Scientist: The surface this minibinder covers is a stretch of strands and loops on a DUF11 domain-containing protein from Moraxella.

The target sequence is: MNAFVVSKDAAGNETLTPVGMNTPISKGQIVEYQGLFTNHGTNRVRKMVATMDIPKGAELVGNIEPAIAQATMDGGRFVNMPIRVSVNGQAQELPLANYKGLRWTIEELGIGATAVVKYRAKIQ

The 93-residue starting binder is: MVRVFQLLDPNGKVKAIAEKFPDGRIGLDKKPPDPNLDELEFSVRLSGDKTTITVENARPPFRVEYDARTNTFIAIYTDPDGTEVRRELRRIQ

Backbone model:
């Protein structure tokens, strides 16, 4: 999983800096996590299910791409986004901060094609 | 710049090729034992520094675990005796 610290430069432009030894993550930073999947085989991929865990100590904030995704609040059961819960008999959207993982289904990944999935989280 | 890793069966035939790209992409080419299987179903799970790729329609089951901390690929599959085995892919490039 590729990780990038999201920051703004003096002109207000977003800059993504790869996380590594020289760019550690710290509390309060926004990090973009990316999954890149290329079919380098000799066969068609009829279906790919991509799952990305939200790291322990991070809270999902958005920029979920593709936007059509499933999510889990407990790490086990995935449902279509947005997650809705019953509070006092009324359905409410679960805050993104309580999401534990995201899952996408990518249909028909041709030979040489790349699928990209990503989200942003705030480091606690 | 692409690093290539290989798994051989006991007869020296290629069972799988894994690739690690400089941009972080991971490729897996599972050599199917059935010549009539021309479409694959994958599941991929990313959790921290670990990536698990499962070939969901492989028979017997086949998956690969990648650990970015050690830059290692481990294949997990069932040998002919029905025993689950774990084998590190050997870097060849």
């Amino acid at each position: 999983m590729n990780a990038f610290v999201v920051s703004k430069d003096a002109a207000g432009n977003e800059t993504l800096t790869p996380v590594g030894m020289n760019t550690p993550i710290s509390k309060g930073q926004i990090v973009e996590y990316q999954g890149l999947f290329t079919n380098h085989g000799t066969n068609r991929v009829r279906k790919m299910v991509a799952t990305m865990d939200i790291p322990k100590g991070a809270e999902l904030v958005g920029n979920i791409e593709p936007a059509i995704a499933q999510a889990t609040m407990d790490g086990g059961r995935f449902v279509n986004m947005p997650i809705r819960v019953s509070v006092n008999g009324q359905a409410q959207e679960l805050p993104l901060a309580n999401y534990k993982g995201l899952r996408w289904t990518i249909e028909e990944l041709g030979i040489g094609a790349t699928a990209v999935v990503k989200y942003r989280a705030k480091i606690q | 710049m692409v690093r290539v890793f290989q798994l051989l069966d006991p007869n020296g035939k290629v069972k799988a090729i894994a690739e690690k790209f400089p941009d972080g992409r991971i490729g897996l080419d599972k050599k199917p034992p059935d010549p009539n299987l021309d479409e694959l179903e994958f599941s991929v799970r990313l959790s921290g520094d670990k990536t698990t790729i499962t070939v969901e329609n492989a028979r017997p089951p086949f998956r690969v675990e990648y650990d970015a901390r050690t830059n290692t690929f481990i294949a997990i599959y069932t040998d002919p005796d029905g025993t689950e085995v774990r084998r590190e892919l050997r870097r060849i490039q």

How do they meet?

Colleague: The binder's fourth strand pairs backbone to backbone with the target from R44 to D53, while its third strand lies against target L36, T38 and G41. All structures and binding changes here are computed, and none is confirmed by measurement.

Scientist: In a binder loop, D23 makes a backbone hydrogen bond to target N2. How does the mutation D23N alter the interaction?

Colleague: The predicted interaction is enhanced, making this the best design so far. The bond remains, binder R25 gains a hydrogen bond to target T114, and binder I26 pairs with target L36. Removing the charge may help the adjoining strand settle.

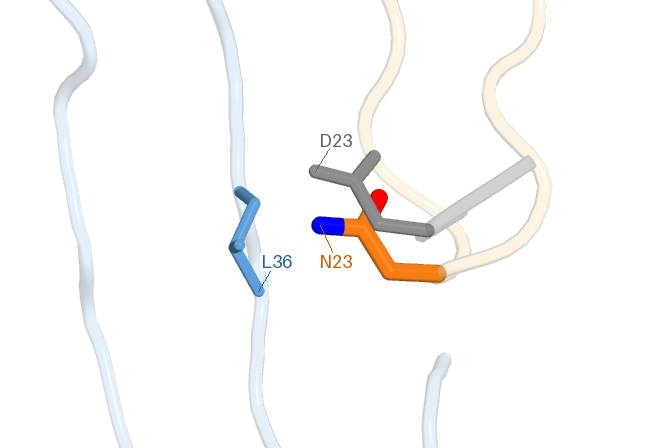
D23N near target L36, with the old side chain gray, the new one orange and target residues blue. Dashes in these pictures mark polar contacts in a single prediction; the description keeps to bonds found in a majority of the models.

Scientist: Next is G24R+L37Q+L46W. Third-strand G24 grazes target N2 and L36, loop residue L37 bonds through backbone to target N43, and fourth-strand L46 rests on target M1 and M52. True or false: this candidate and the best design so far bind about equally?

Colleague: False; it is predicted to bind worse. The tryptophan reaches more of the target, including F37 and V117, but the binder shifts, and neither other new residue holds a contact. Its bulk may be responsible, though the mutations cannot be separated.

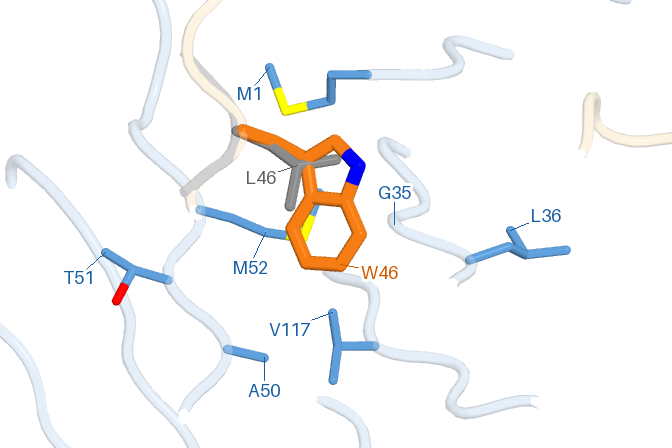
L46W among target M1, G35, L36, A50, M52 and V117.

Scientist: Binder E19, on the second strand, hydrogen bonds to target H40. On the fourth, F42 lies against target F37, V45 and M48, and L46 against target M1 and M52. Should E19T+F42Y+L46M be avoided?

Colleague: No, it boosts predicted binding, and all three carry forward. Threonine and tyrosine keep the old contacts, while methionine adds target G35. A flexible chain may suit that nonpolar patch, but no single mutation can take the credit.

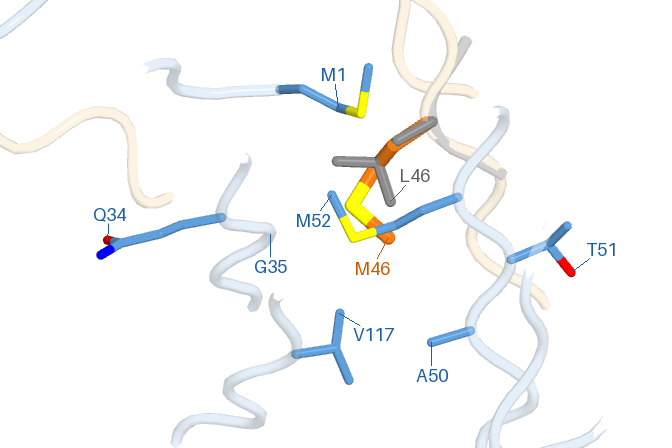
L46M among target M1, G35, A50, M52 and V117.

Scientist: I only have budget for improvements. Binder L37 now has no lasting target contact. Does L37V qualify?

Colleague: It doesn't; predicted binding is flat, so leucine stays. Valine makes no lasting contact either, which probably explains the indifference.

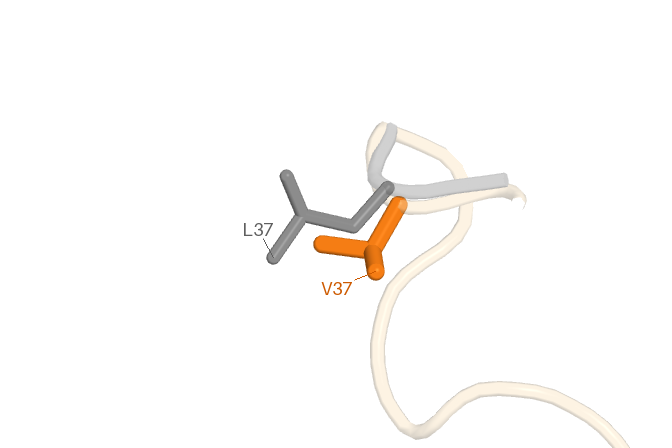
L37V, with no target residue near enough to draw.

Scientist: On the third strand, R25 lies against target L36, T38 and T114, hydrogen bonding to both threonines. Is R25Y a help, a hindrance or neither?

Colleague: A large hindrance in the predictions. Tyrosine still touches target L36 and T114 but loses both hydrogen bonds, and backbone bonds to target M1, L36 and H40 disappear. A rigid ring probably cannot place its polar group as arginine does.

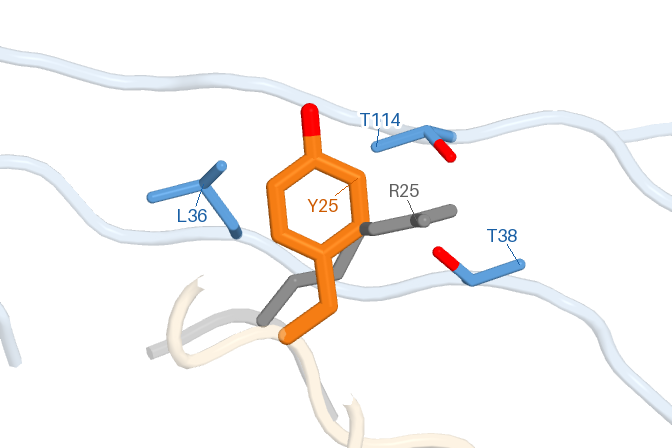
R25Y beside target L36, T38 and T114.

Scientist: Fourth-strand V44 touches target F37 and M48. What does V44A do to the interaction?

Colleague: It leaves the modelled interaction about the same, and valine stays. Alanine loses target M48 but keeps F37 and the backbone pairing. Binder M46 and T51 replace binder L28 and Y42 against target F37, so repacking may compensate.

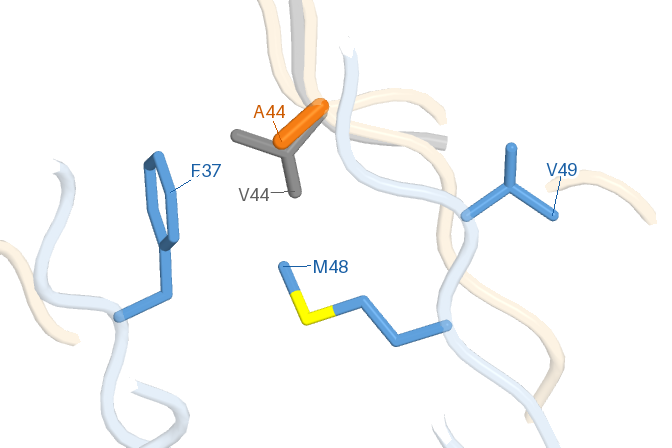
V44A beside target F37, M48 and V49.

Scientist: Third-strand L28 rests on target F37 and pairs with the backbone of target H40. Is it true that L28W binds about as well as the best design so far?

Colleague: No, predicted binding is worse. Tryptophan makes backbone bonds to target T38, H40 and G41 but loses F37, and binder G48 releases target M1. The ring may be too large for leucine's place.

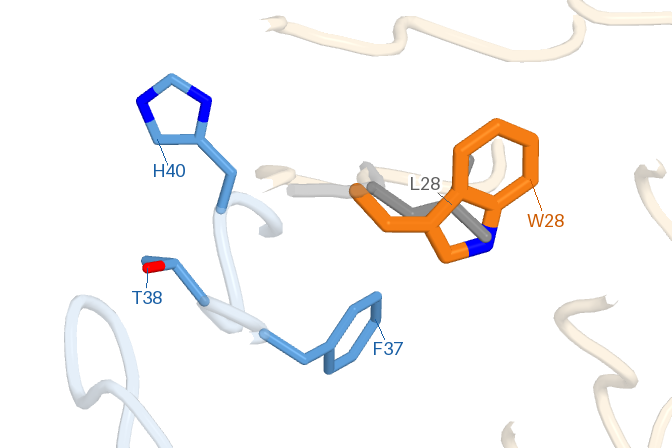
L28W beside target F37, T38 and H40.

Scientist: Second-strand F21 skims target T38 and H40, binder R25 bonds to target T38 and T114, and fourth-strand E41 forms a salt bridge with target R46. Should I avoid F21K+R25E+E41D?

Colleague: Not necessarily; it is predicted to be neutral, though it isn't kept. Lysine makes no lasting contact, aspartate preserves the bridge, and glutamate loses target T114 but still bonds to T38. Given the tyrosine result, that bond may matter more than positive charge at binder position 25.

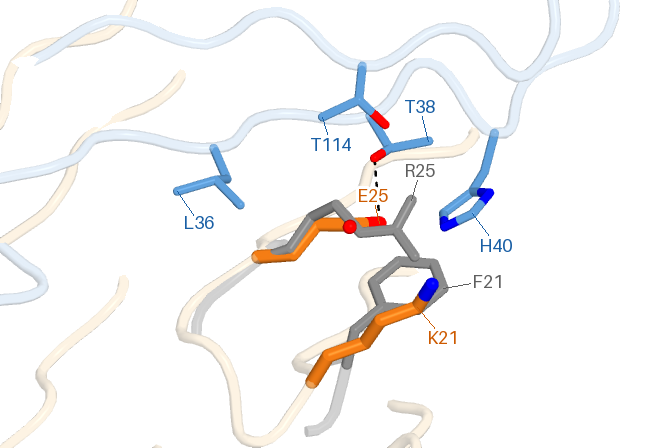
R25E and F21K with target L36, T38, H40 and T114.

Scientist: Third-strand D29 touches target H40 and G41. On the fourth strand, L40 touches target N43 and V45, and R45 bridges to target D53. Does D29K+L40F+R45E earn a place in my budget?

Colleague: It doesn't; computed binding is level. Lysine keeps the old contacts, phenylalanine keeps target N43, and the salt bridge goes. That bridge seems dispensable, unless the other mutations offset its loss.

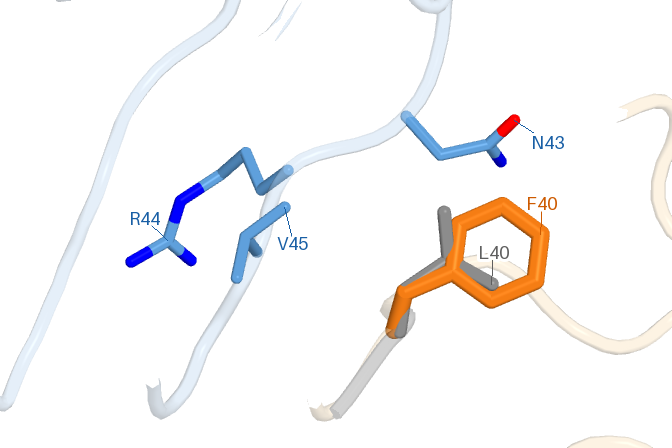
L40F beside target N43, R44 and V45.

Scientist: Third-strand G27 only brushes target F37, T38 and H40. What is your verdict on G27S?

Colleague: A predicted hindrance. Serine presses on target T38, while binder T19 loses target H40 and binder R25 loses its packing against target T114. Even a small side chain may crowd this spot.

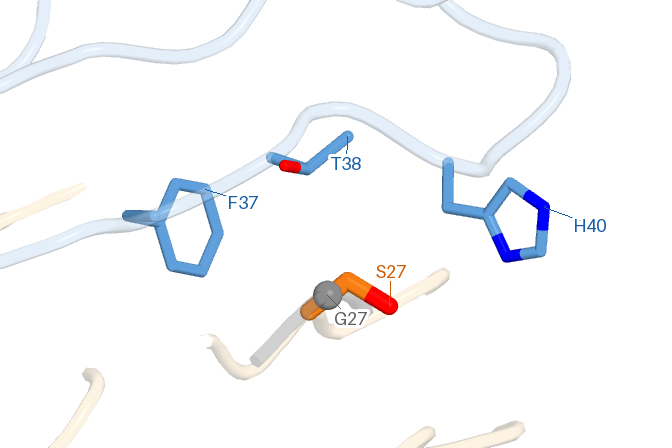
G27S beside target F37, T38 and H40.

Scientist: Back to binder L28, which sits against target F37. How does L28H change the interaction?

Colleague: The predicted interaction is greatly diminished. Histidine only grazes target T38, H40 and G41, losing both the F37 contact and the backbone bond, and binder G48 again releases target M1. A polar ring probably suits this hydrophobic site poorly.

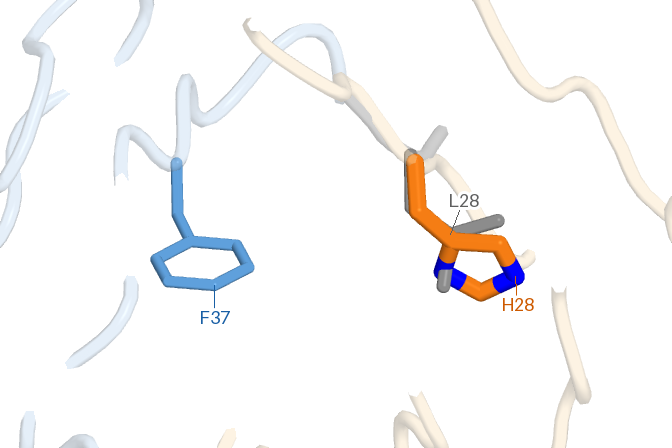
L28H beside target F37.

Scientist: Binder loop residue E39 lies along target R44 and R46, with a salt bridge to R44. True or false: E39L leaves binding about equal?

Colleague: False; it is expected to bind worse. Leucine touches both arginines but cannot form the bridge, which suggests that the negative charge matters here.

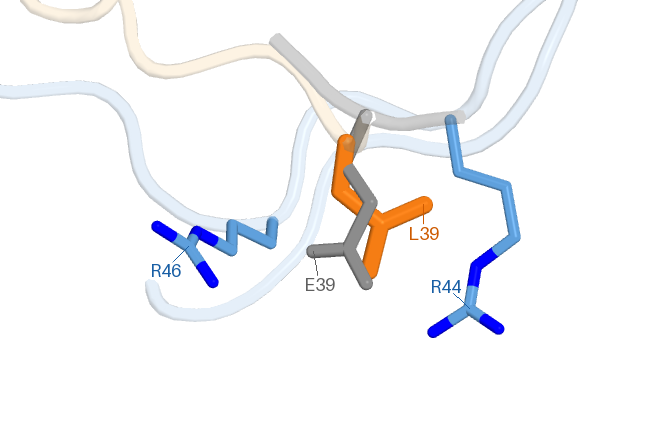
E39L beside target R44 and R46.

Scientist: Binder L40 covers target N43 and V45, and pairs with the backbone of target R44 and R46. Is L40A one to avoid?

Colleague: Yes, predicted binding drops. Alanine keeps only the bond to target R46, and binder L28 loses its bond to target H40. Since phenylalanine is tolerated in combination, bulk here probably steadies the target loop.

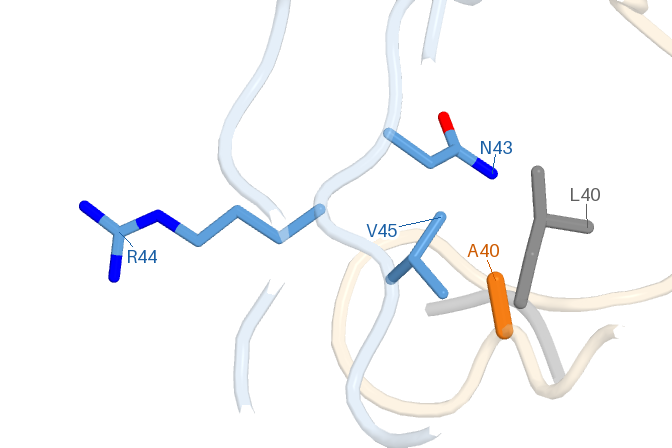
L40A beside target N43, R44 and V45.

Scientist: Binder F21 skims target T38 and H40, binder E41 bridges to target R46, and G48, in a binder loop, pairs with target M1. Is F21I+E41R+G48R worth my budget?

Colleague: It isn't; modelled binding goes down. Binder R48 bonds to the backbone of target M1, V19 and G20, but isoleucine holds no contact, and the bridge disappears along with binder R25's bond to target T38 and binder I26's to target L36. Repulsion between binder R41 and target R46 may contribute, though it isn't isolated.

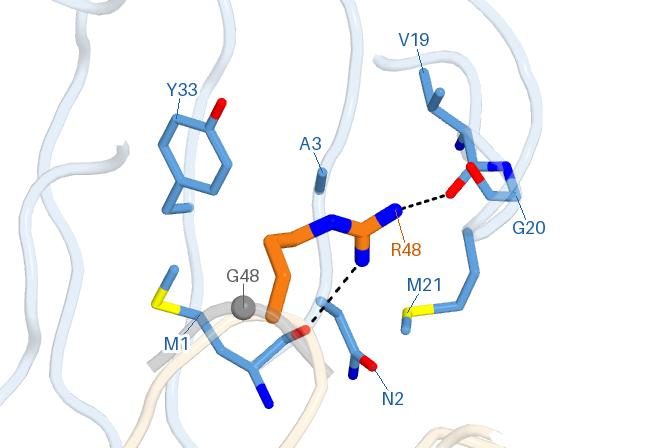
G48R among target M1, A3, V19, G20, M21 and Y33.

Scientist: Binder N23 bonds to target N2, third-strand I26 pairs with target L36 and T38, and binder E41 has its bridge to target R46. Does N23H+I26L+E41Q help, hinder or neither?

Colleague: Neither, by prediction, so it is set aside. The backbone bonds at binder positions 23 and 26 survive, while glutamine only brushes target R46. This bridge also looks dispensable, at least in this combination.

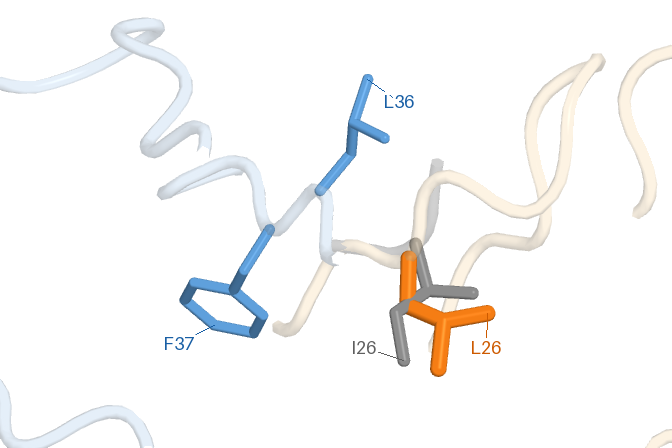
I26L beside target L36 and F37.

Scientist: Third-strand K30 has no consistent contact with the target. How does K30Y affect the interaction?

Colleague: The computed interaction is enhanced, and this becomes the best design so far. Tyrosine just grazes target N43, and binder R25 loses some packing against target T38. The contacts don't explain the gain.

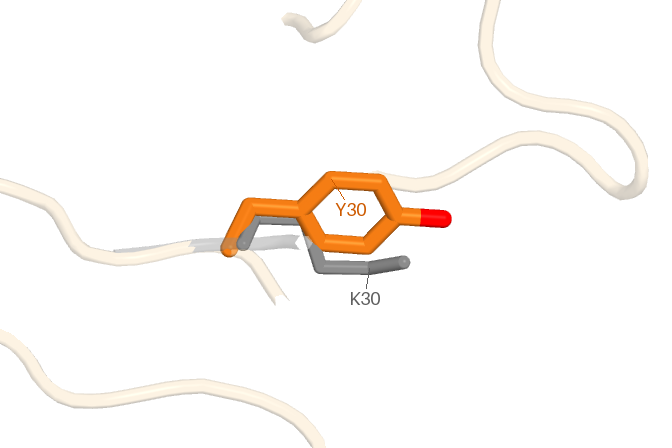
K30Y, with no target residue near enough to draw.

Scientist: Fourth-strand S47 touches target D53 and hydrogen bonds to it. Suppose I claim that S47A binds about as well as the best design so far?

Colleague: True, as predicted, and serine stays. Alanine keeps the contact without the hydrogen bond, which may be worth little because water competes for such groups.

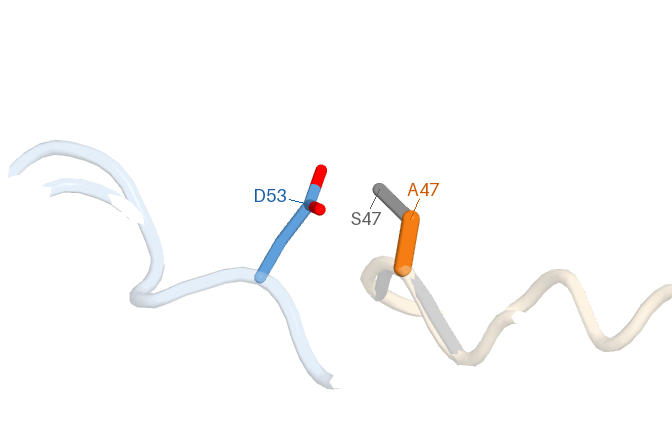
S47A beside target D53.

Scientist: Binder D29 touches target H40 and G41, binder Y42 covers target F37, V45 and M48, and the binder's fifth-strand T51 brushes target M1. Should D29L+Y42L+T51V be avoided?

Colleague: Not necessarily; its predicted effect is neutral, and it isn't carried forward. Binder L29 keeps the old contacts, binder L42 loses only target M48, and binder V51 and M46 lose touch with target M1. A ring seems optional at binder position 42.

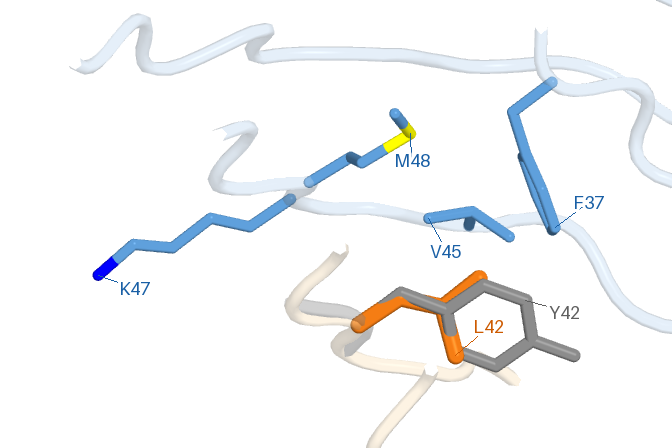
Y42L beside target F37, V45, K47 and M48.

Scientist: Besides covering that patch, binder Y42 pairs with the backbone of target K47 and V49. Does Y42F qualify as an improvement?

Colleague: It doesn't; expected binding is flat, so tyrosine stays. Phenylalanine makes the same contacts. The hydroxyl seems unimportant, suggesting that the earlier gain comes from E19T, L46M or both.

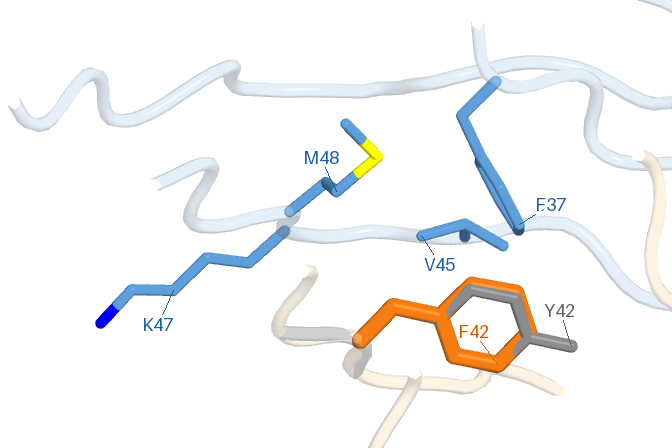
Y42F beside target F37, V45, K47 and M48.

Scientist: Which candidate is best overall?

Colleague: The one carrying E19T+D23N+K30Y+F42Y+L46M. It is predicted to bind far better than the start, with a confidently modelled interface.

Its sequence is: MVRVFQLLDPNGKVKAIATKFPNGRIGLDYKPPDPNLDELEYSVRMSGDKTTITVENARPPFRVEYDARTNTFIAIYTDPDGTEVRRELRRIQ

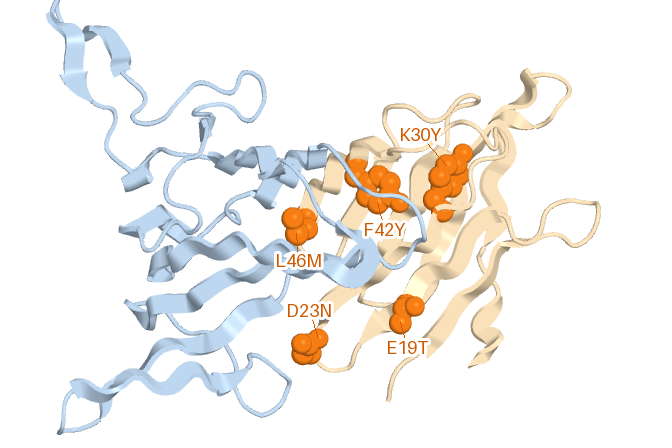
The whole final complex, with the target pale blue, the binder pale orange and side chains that differ from the start as orange spheres.

Scientist: So what does this target want from a binder?

Colleague: The predictions favor backbone pairing along two binder strands, through positions 26 and 28 and positions 40, 42, 44 and 46. Around target F37 and the nearby loop, they favor a binder with glycine at 27, leucine at 28 and sizeable hydrophobic residues at 40 and 42. They also favor an acid at binder position 39 for target R44, and a flexible side chain at 25 that hydrogen bonds to target T38. On the binder, asparagine at 23 and tyrosine at 30 each help, while threonine at 19 and methionine at 46 are supported only in combination.

The predictions tolerate the smaller side chains tried at binder positions 37, 44 and 47. They argue against tyrosine at 25, serine at 27, tryptophan or histidine at 28, leucine at 39 and alanine at 40. Less certainly, because other mutations accompany them, they disfavor arginine at 41 and tryptophan at 46.